# Mutating an antibody Fv against Cas2

The target is the bacterial CRISPR-associated endoribonuclease Cas2.

Target sequence: MWILAIYDICEPRRLNRVAKILKDYGYRVQKSKFEIEVSDRSFAELRTRIAGVIEDSVDGVKYIPLCDRCRGKTEIIGLGRYVDPDHEFVIV

Starting Fv, numbered sequentially along each chain: VH: QVQLVQSGAEVKKPGASVKVSCKAFGYGFDVSIIHWVRQAPGQGLEWVGWINIVEDNTRYAQKFQGRVTMTRDTSISTAYMELSRLRSDDTAVYYCARLLVVNTDYEISWGQGTMVTVSS VL: DIQMTQSPSSVSASVGDRVTIACQASQYINNKLNWYQQRPGKAPQLLIYKASNLESGVPSRFSGSGSGTDFTLTINSLQPEDFATYYCQQMLISRWTFGGGTKLEIK

The two are predicted to dock like this:
């Protein structure tokens, strides 16, 4: 399943750690926003890893499920880069 | 269902160390957090700290900083808590509790407790 | 640190009575509060999670209410097996904090 992870982390060391963890499951689409692809088990793993880093009294992480249709309608405007790991180069 | 089985009771002298084990049966140990909580005789519950099994990192209550070490061995689904420089006021039942974070919910399971007695 | 203030520290009651136990957090915790029952010589048993949700297998005479900072556990029609100590717990992932406990005694 695809998840949009959005985070607001108050302390720079924790912020960098959260981003580093999320890179194991997907890619950054904007500052403090990742698109991740997970199974039920890898999502449990991810959430446990993030839980070990954040201070949930002052930090926040939001996980938003994305359907395939929603991902296919994503538009990139400006200098931001969208990298879709499912993007095919099939010419045929 | 997850079951947590802890090591047996221990009697220690002041200044010694104790290492309590917590073995998980069932699934989910490798994606969980293991908390340790103690209860002195006739007293309430006191949080000691946790170990994140995925990251192999820890967080300890300030009272225990420098005296407690939490470790794990994922090959045998076992977590450990070691408390050093024991004092008589460390006499307590020590519990492990597993937190498994799933979606919008969580599961908590408790071990049976390990009595640690510190006496001269 | 979030401190949990639990009251009363003890209650004497009879079988069939209705008992309420209060728990107050030192700051806003939304609904992240658990209630535990502990019988002598046993590990704590989860009764209620997220302030108001009954754990599987818990009798319906137990209920939890509240959000933010003020929380209540209610036991309707007290049974002999309900005489135990009850703890509230704030359930932030970064650390756990427990209330001081409420001992529920017969008579």
């Amino acid at each position: 399943m695809w998840i949009l992870a959005i985070y607001d982390i108050c302390e720079p060391r924790r912020l960098n750690r959260v981003a580093k963890i999320l890179k194991d499951y997907g890619y950054r689409v904007q500052k403090s926003k990742f698109e991740i692809e997970v199974s039920d088990r890898s999502f449990a793993e991810l959430r446990t890893r993030i839980a070990g880093v954040i201070e949930d009294s002052v930090d926040g992480v939001k996980y938003i499920p994305l359907c395939d249709r929603c991902r296919g309608k994503t538009e990139i405007i400006g200098l931001g880069r969208y990298v879709d790991p499912d993007h095919e180069f099939v010419i045929v | 269902q997850v079951q947590l089985v802890q090591s047996g009771a221990e009697v220690k002298k002041p200044g010694a160390s104790v290492k309590v084990s917590c073995k998980a049966f069932g699934y989910g140990f490798d994606v969980s957090i293991i908390h340790w909580v103690r209860q002195a005789p006739g007293q309430g519950l006191e949080w000691v700290g946790w170990i994140n099994i995925v990251e192999d990192n820890t967080r300890y209550a300030q009272k225990f900083q420098g005296r407690v070490t939490m470790t794990r061995d994922t090959s045998i689904s076992t977590a450990y808590m070691e408390l050093s420089r024991l004092r008589s006021d460390d006499t307590a039942v020590y519990y492990c509790a597993r937190l498994l974070v799933v979606n919008t919910d969580y599961e908590i399971s408790w071990g049976q407790g390990t009595m640690v007695t510190v006496s001269s | 640190d979030i401190q949990m203030t639990q009251s009363p520290s003890s209650v004497s009651a009879s079988v069939g009575d209705r008992v309420t136990i209060a728990c107050q957090a030192s700051q806003y915790i939304n609904n992240k509060l658990n209630w535990y029952q502990q019988r002598p010589g046993k590990a704590p048993q989860l009764l209620i999670y997220k302030a108001s949700n009954l754990e599987s297998g818990v009798p319906s005479r137990f209920s939890g209410s509240g959000s933010g900072t003020d929380f209540t556990l209610t036991i309707n029609s007290l049974q002999p097996e309900d005489f135990a100590t009850y703890y509230c717990q704030q359930m932030l992932i970064s650390r756990w904090t427990f209330g001081g406990g409420t001992k529920l005694e017969i008579k």

All structures and binding effects described here are computed, and it would take experiments to confirm them.

## Round 1: VH T104F

VH T104F is predicted to bind much more tightly than the starting design. In CDR-H3, the threonine only grazes target R47, whereas the phenylalanine packs against target I3, F43, Y63 and P65. These helix and strand residues form a hydrophobic patch, and covering it with an aromatic ring probably explains the gain. Contacts also shift elsewhere, with VH N57 replacing VH W50 against target G52. This variant becomes the baseline.

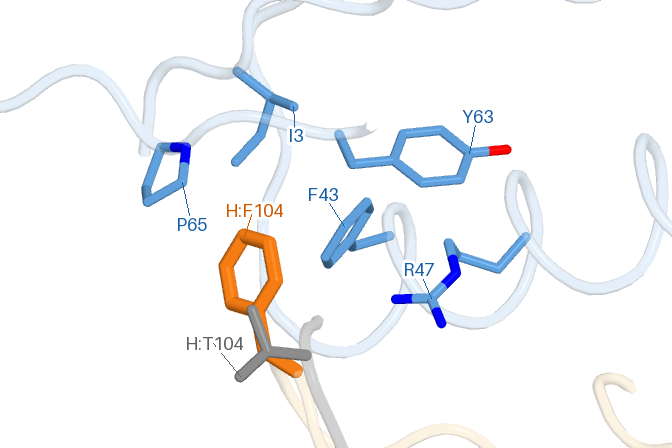
VH T104F near target I3, F43, R47, Y63 and P65, with the old binder laid onto the new pose, the old side chain gray, the new one orange and the target blue. In every panel, a dashed line is a polar contact in that particular model; the text follows the consensus of the predictions, so the two can differ.

## Round 2: VH R59H

VH R59H ranks far worse than the baseline. The CDR-H2 arginine forms a salt bridge with target E55 and a hydrogen bond to the backbone of target I54, both in a loop. Histidine makes no lasting contact, probably because it is shorter and mostly uncharged. The arginine stays.

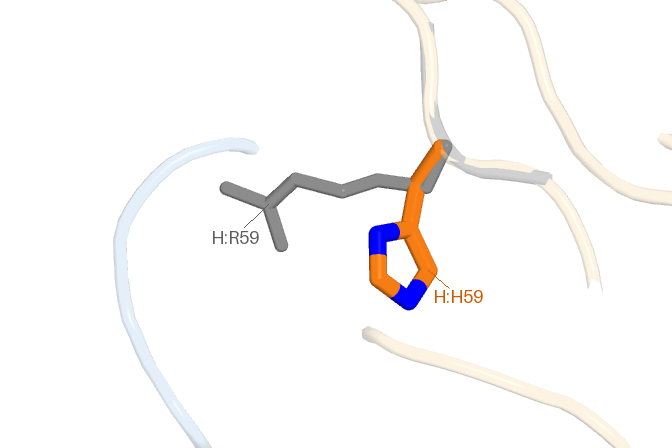
VH R59H, with the old binder laid onto the new pose and no target residue close enough to draw.

## Round 3: VH W50Y + VL L92N

Together, VH W50Y + VL L92N are expected to reduce affinity. In CDR-H2, the tryptophan brushes target A51 and G52, and the tyrosine brushes only A51. At VL 92, in CDR-L3, neither residue steadily touches the target. These small differences do not explain the loss, and the pair is dropped.

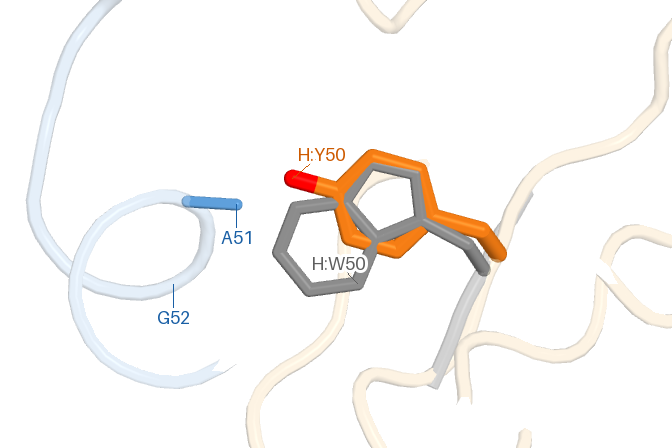
VH W50Y beside target A51 and G52.

## Round 4: VL I93K + VL S94N

With VL I93K + VL S94N, the Fv is predicted to bind much more weakly. Both CDR-L3 positions face target D56. The lysine rests against it as the isoleucine does, forming no salt bridge despite their opposite charges. The asparagine keeps the backbone hydrogen bond to target D56 but loses the one from the serine side chain. That hydroxyl may matter, though neither mutation is tested alone. The baseline stands.

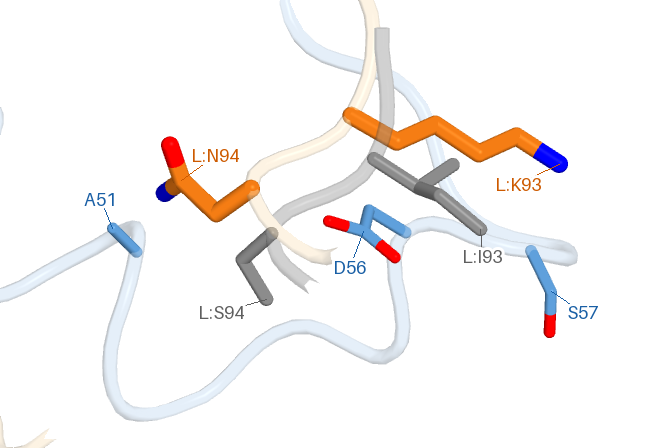
VL I93K + VL S94N with target A51, D56 and S57.

## Round 5: VH E55Q + VH R59K

VH E55Q + VH R59K is predicted to be very harmful. In CDR-H2, the neutral glutamine still lies against target R49 but loses the glutamate's salt bridge to it. The lysine preserves the salt bridge to target E55 but loses the hydrogen bond to the target I54 backbone. Each seemingly conservative change thus removes a polar interaction, and either could contribute. Neither is kept.

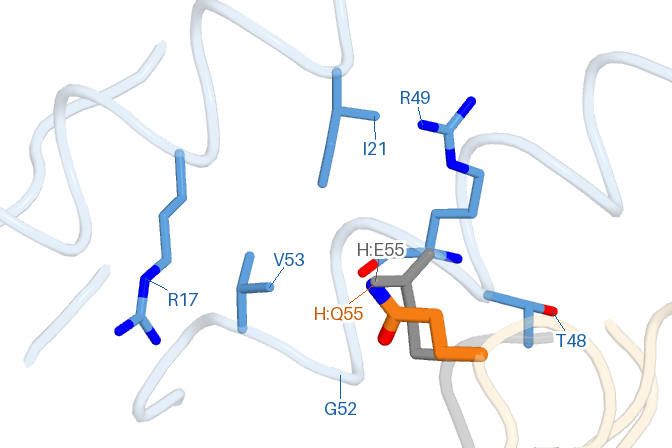
VH E55Q among target R17, I21, T48, R49, G52 and V53.

## Round 6: VH R59K + VL L92G

VH R59K + VL L92G ranks worse and is set aside. Again the lysine pairs with target E55 but misses the target I54 backbone. The glycine barely reaches target D56, while neighboring VL I93 gains contacts with target A51, I54 and D56. Positive charge alone may be insufficient at VH 59, although a more flexible CDR-L3 could also carry a cost.

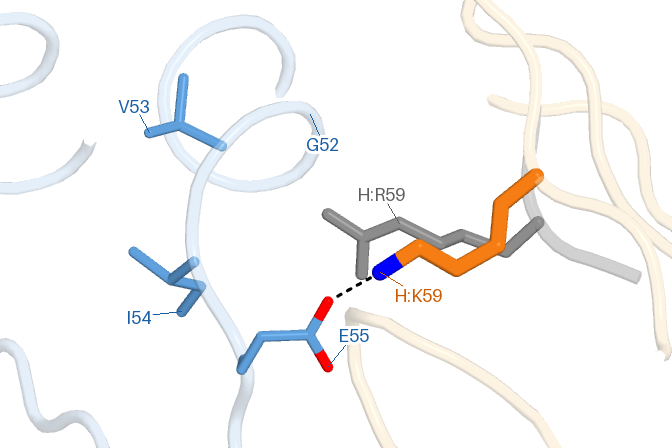
VH R59K near target G52, V53, I54 and E55.

## Round 7: VH I33Q + VH N57L

A large drop in affinity is expected from VH I33Q + VH N57L. At VH 33, in CDR-H1, both residues only skim target T48 and A51. At VH 57, in CDR-H2, leucine still sits against target G52, but its side chain cannot reproduce the asparagine's hydrogen bond to that backbone. The missing bond is a plausible cause, though the polar glutamine may share responsibility. The baseline is unchanged.

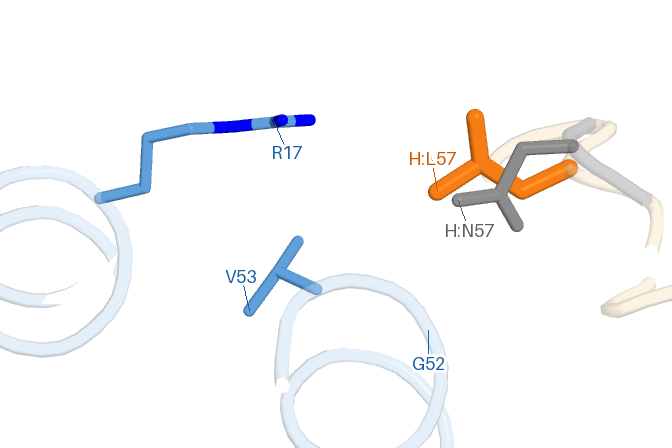
VH N57L with target R17, G52 and V53.

## Round 8: VH E55D + VH L100Y

The variant VH E55D + VH L100Y ranks far worse. Aspartate keeps the negative charge but is a methylene shorter, and both the packing and the salt bridge with target R49 disappear. At VH 100, in CDR-H3, leucine and tyrosine alike make only marginal contact with target A44. The contacts point toward the shorter acid without clearing the tyrosine, and both are discarded.

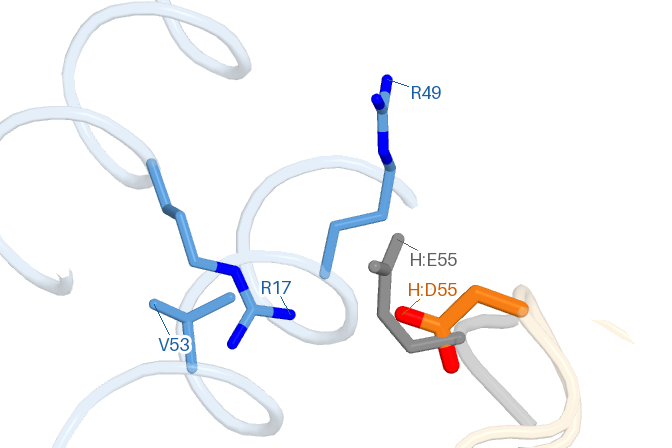
VH E55D near target R17, R49 and V53.

## Round 9: VH V101Y + VL I93T

VH V101Y + VL I93T is expected to enhance affinity. In CDR-H3, the valine packs against target R47, and the tyrosine extends that contact to T48 on the same helix. Nearby, VH D105 gains a backbone hydrogen bond to target R47. The VL threonine retains the isoleucine's contact with target D56. Broader coverage of the helix may be the reason, but the credit belongs to the pair, which joins VH T104F in the baseline.

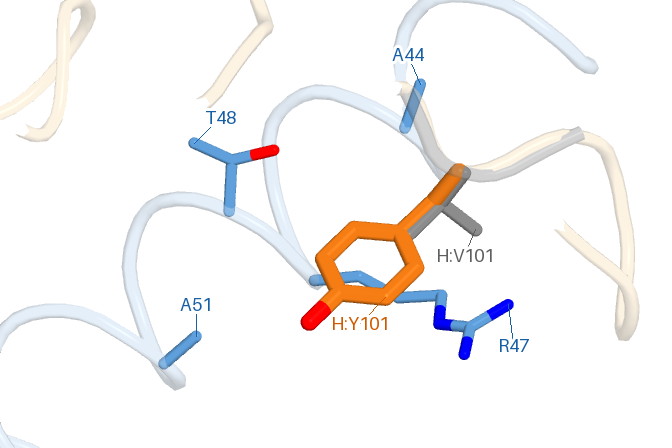
VH V101Y beside target A44, R47, T48 and A51.

## Round 10: VH E55D

On its own, VH E55D is predicted to bind more weakly. In the current baseline, the glutamate forms salt bridges with target R17 and R49 and packs along R49. The aspartate merely grazes target R49 and G52. Since the charge is the same and nothing else is mutated, reach appears to be what is missing. The glutamate stays.

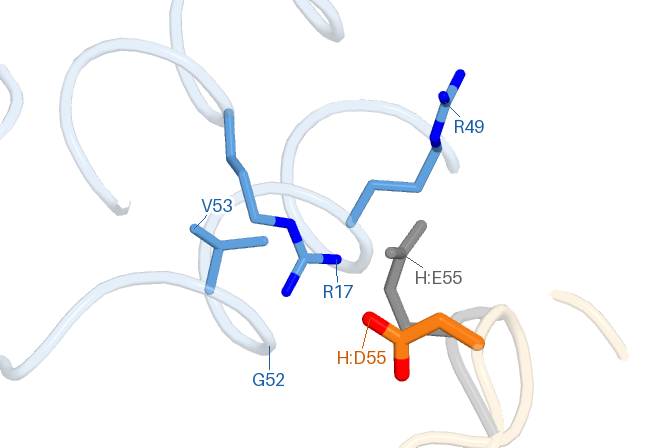
VH E55D with target R17, R49, G52 and V53.

## Round 11: VH N57S

VH N57S is predicted to be harmless, ranking about level with the baseline. Like asparagine, serine hydrogen-bonds to the backbone of target G52, and VH E55 picks up a contact with target V53. Alongside the leucine in round 7, this suggests that the hydrogen bond matters more than which small polar residue supplies it. The baseline retains asparagine.

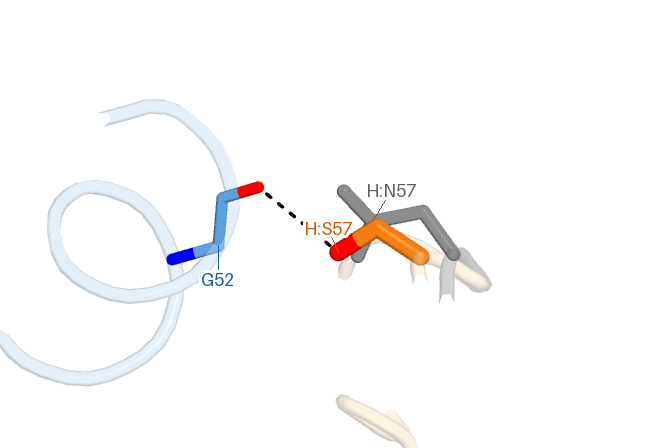
VH N57S next to target G52.

## Round 12: VH D30E + VH Y101L

Lower affinity is expected for VH D30E + VH Y101L. In CDR-H1, either acid forms a salt bridge with target R41. At VH 101, leucine holds on to target R47 but gives up T48, much like the original valine. The smaller footprint is a likely explanation, although a cost from the longer acid cannot be excluded. Neither mutation is carried forward.

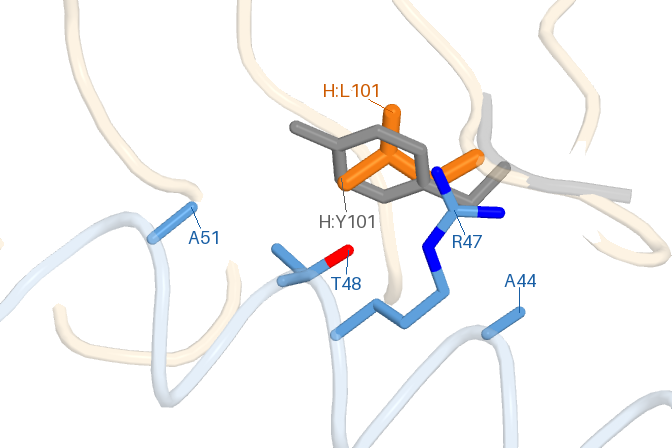
VH Y101L near target A44, R47, T48 and A51.

## Round 13: VH R59Q + VL S94Y

Combining VH R59Q + VL S94Y is predicted to be very harmful. In this baseline, the arginine hydrogen-bonds to the backbone of target G52 and I54, whereas glutamine only brushes target E55. The VL tyrosine adds packing against target A51 and D56 and keeps the backbone hydrogen bond to D56, but the serine's side-chain bond is gone. The added bulk apparently cannot make up for the lost hydrogen bonds, and the baseline holds.

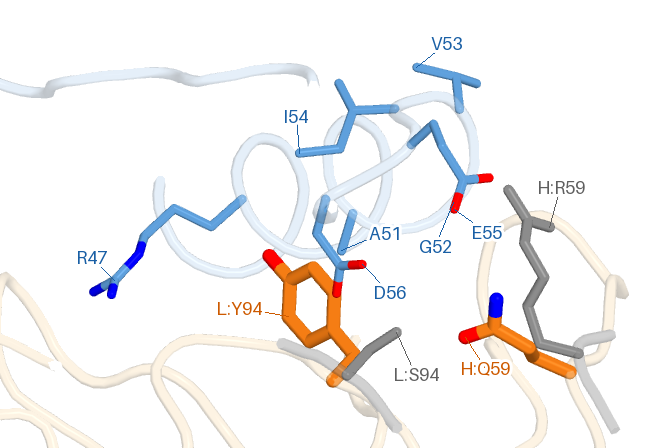
VH R59Q + VL S94Y among target R47, A51, G52, V53, I54, E55 and D56.

## Round 14: VH E55Q + VH R59Q

VH E55Q + VH R59Q ranks worse and is not kept. VH Q55 still lies along target R49, without the salt bridges to target R17 and R49. VH Q59 again loses the bonds to the target G52 and I54 backbone. The penalty is milder than in round 5, but the baselines differ, so this does not show that glutamine suits VH 59 better than lysine.

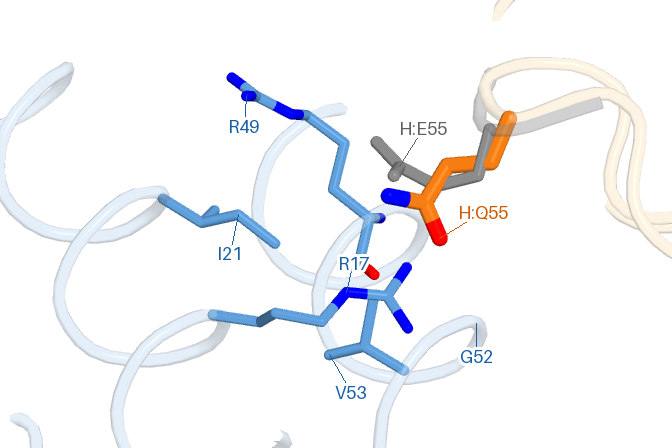
VH E55Q with target R17, I21, R49, G52 and V53.

## Round 15: VH V31I + VH Y101F

With VH V31I + VH Y101F, the Fv is predicted to bind more tightly. In CDR-H1, isoleucine keeps the valine's packing against target E45 and its backbone hydrogen bond to target T48, and also reaches target R41. Phenylalanine keeps the tyrosine's contacts with target R47 and T48 and adds A51. Both spread nonpolar surface along the same helix without sacrificing a contact, so either or both may help. The pair enters the baseline.

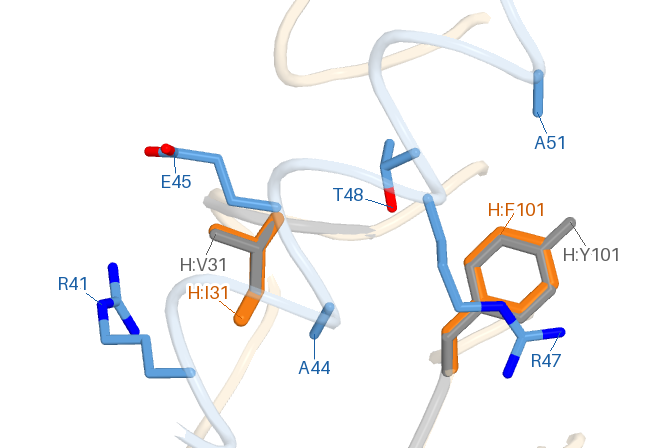
VH V31I + VH Y101F along target R41, A44, E45, R47, T48 and A51.

## Round 16: VH I31F + VH F101T

VH I31F + VH F101T is expected to reduce affinity sharply. Phenylalanine at VH 31 adds a contact with target A44, but neighboring VH D30 loses its salt bridge to target R41. Threonine at VH 101 retains target R47 while losing T48 and A51, and the backbone hydrogen bond between VH D105 and target R47 also goes. One side chain may be too bulky and the other too small, though their effects cannot be separated. Neither is kept.

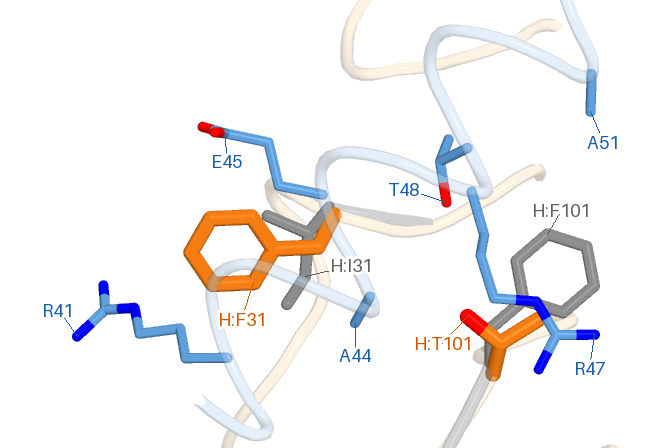
VH I31F + VH F101T along target R41, A44, E45, R47, T48 and A51.

## The design with VH V31I + VH V101F + VH T104F + VL I93T

The baseline from round 15 is the best of the series. It ranks far better than the starting design, and its interface is predicted with confidence.

Final sequence: VH: QVQLVQSGAEVKKPGASVKVSCKAFGYGFDISIIHWVRQAPGQGLEWVGWINIVEDNTRYAQKFQGRVTMTRDTSISTAYMELSRLRSDDTAVYYCARLLFVNFDYEISWGQGTMVTVSS VL: DIQMTQSPSSVSASVGDRVTIACQASQYINNKLNWYQQRPGKAPQLLIYKASNLESGVPSRFSGSGSGTDFTLTINSLQPEDFATYYCQQMLTSRWTFGGGTKLEIK

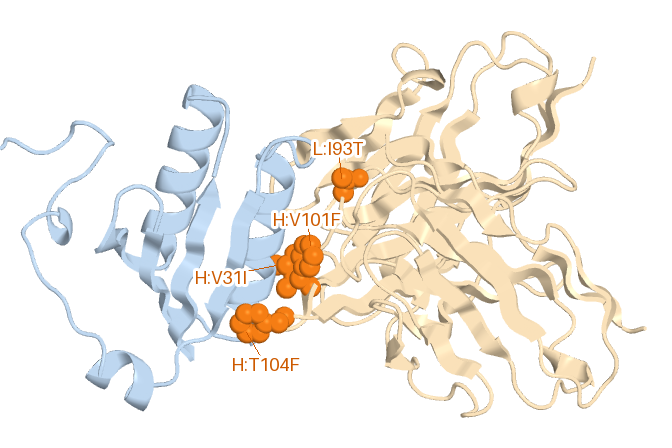
The whole final complex, with Cas2 pale blue, the Fv pale orange and the side chains that differ from the start as orange spheres.

## What Cas2 wants from a binder

The predictions favor aromatic side chains in CDR-H3. The clearest case is VH F104, which covers target I3, F43, Y63 and P65 and gives a large predicted gain as a single mutation. Along the target helix, they favor phenylalanine at VH 101 against R47, T48 and A51, and isoleucine at VH 31 against R41 and E45, although that evidence comes from paired mutations. An acid at VH 30 pairs with target R41.

At the polar positions, the predictions favor the appropriate length as well as charge. Glutamate at VH 55 reaches target R17 and R49, and arginine at VH 59 can engage both target E55 and the nearby backbone. Asparagine or serine at VH 57 bonds to the target G52 backbone. At target D56, serine at VL 94 supplies hydrogen bonds, with threonine accommodated beside it at VL 93.

The changes to avoid are shortening or neutralizing VH E55 and replacing VH R59 with histidine, lysine or glutamine. Paired mutations also argue, less directly, against a nonaromatic residue at VH 101, a ring at VH 31, leucine at VH 57 and a larger residue at VL 94. Overall, the predictions favor added packing that leaves the polar side chains at the interface able to reach their partners.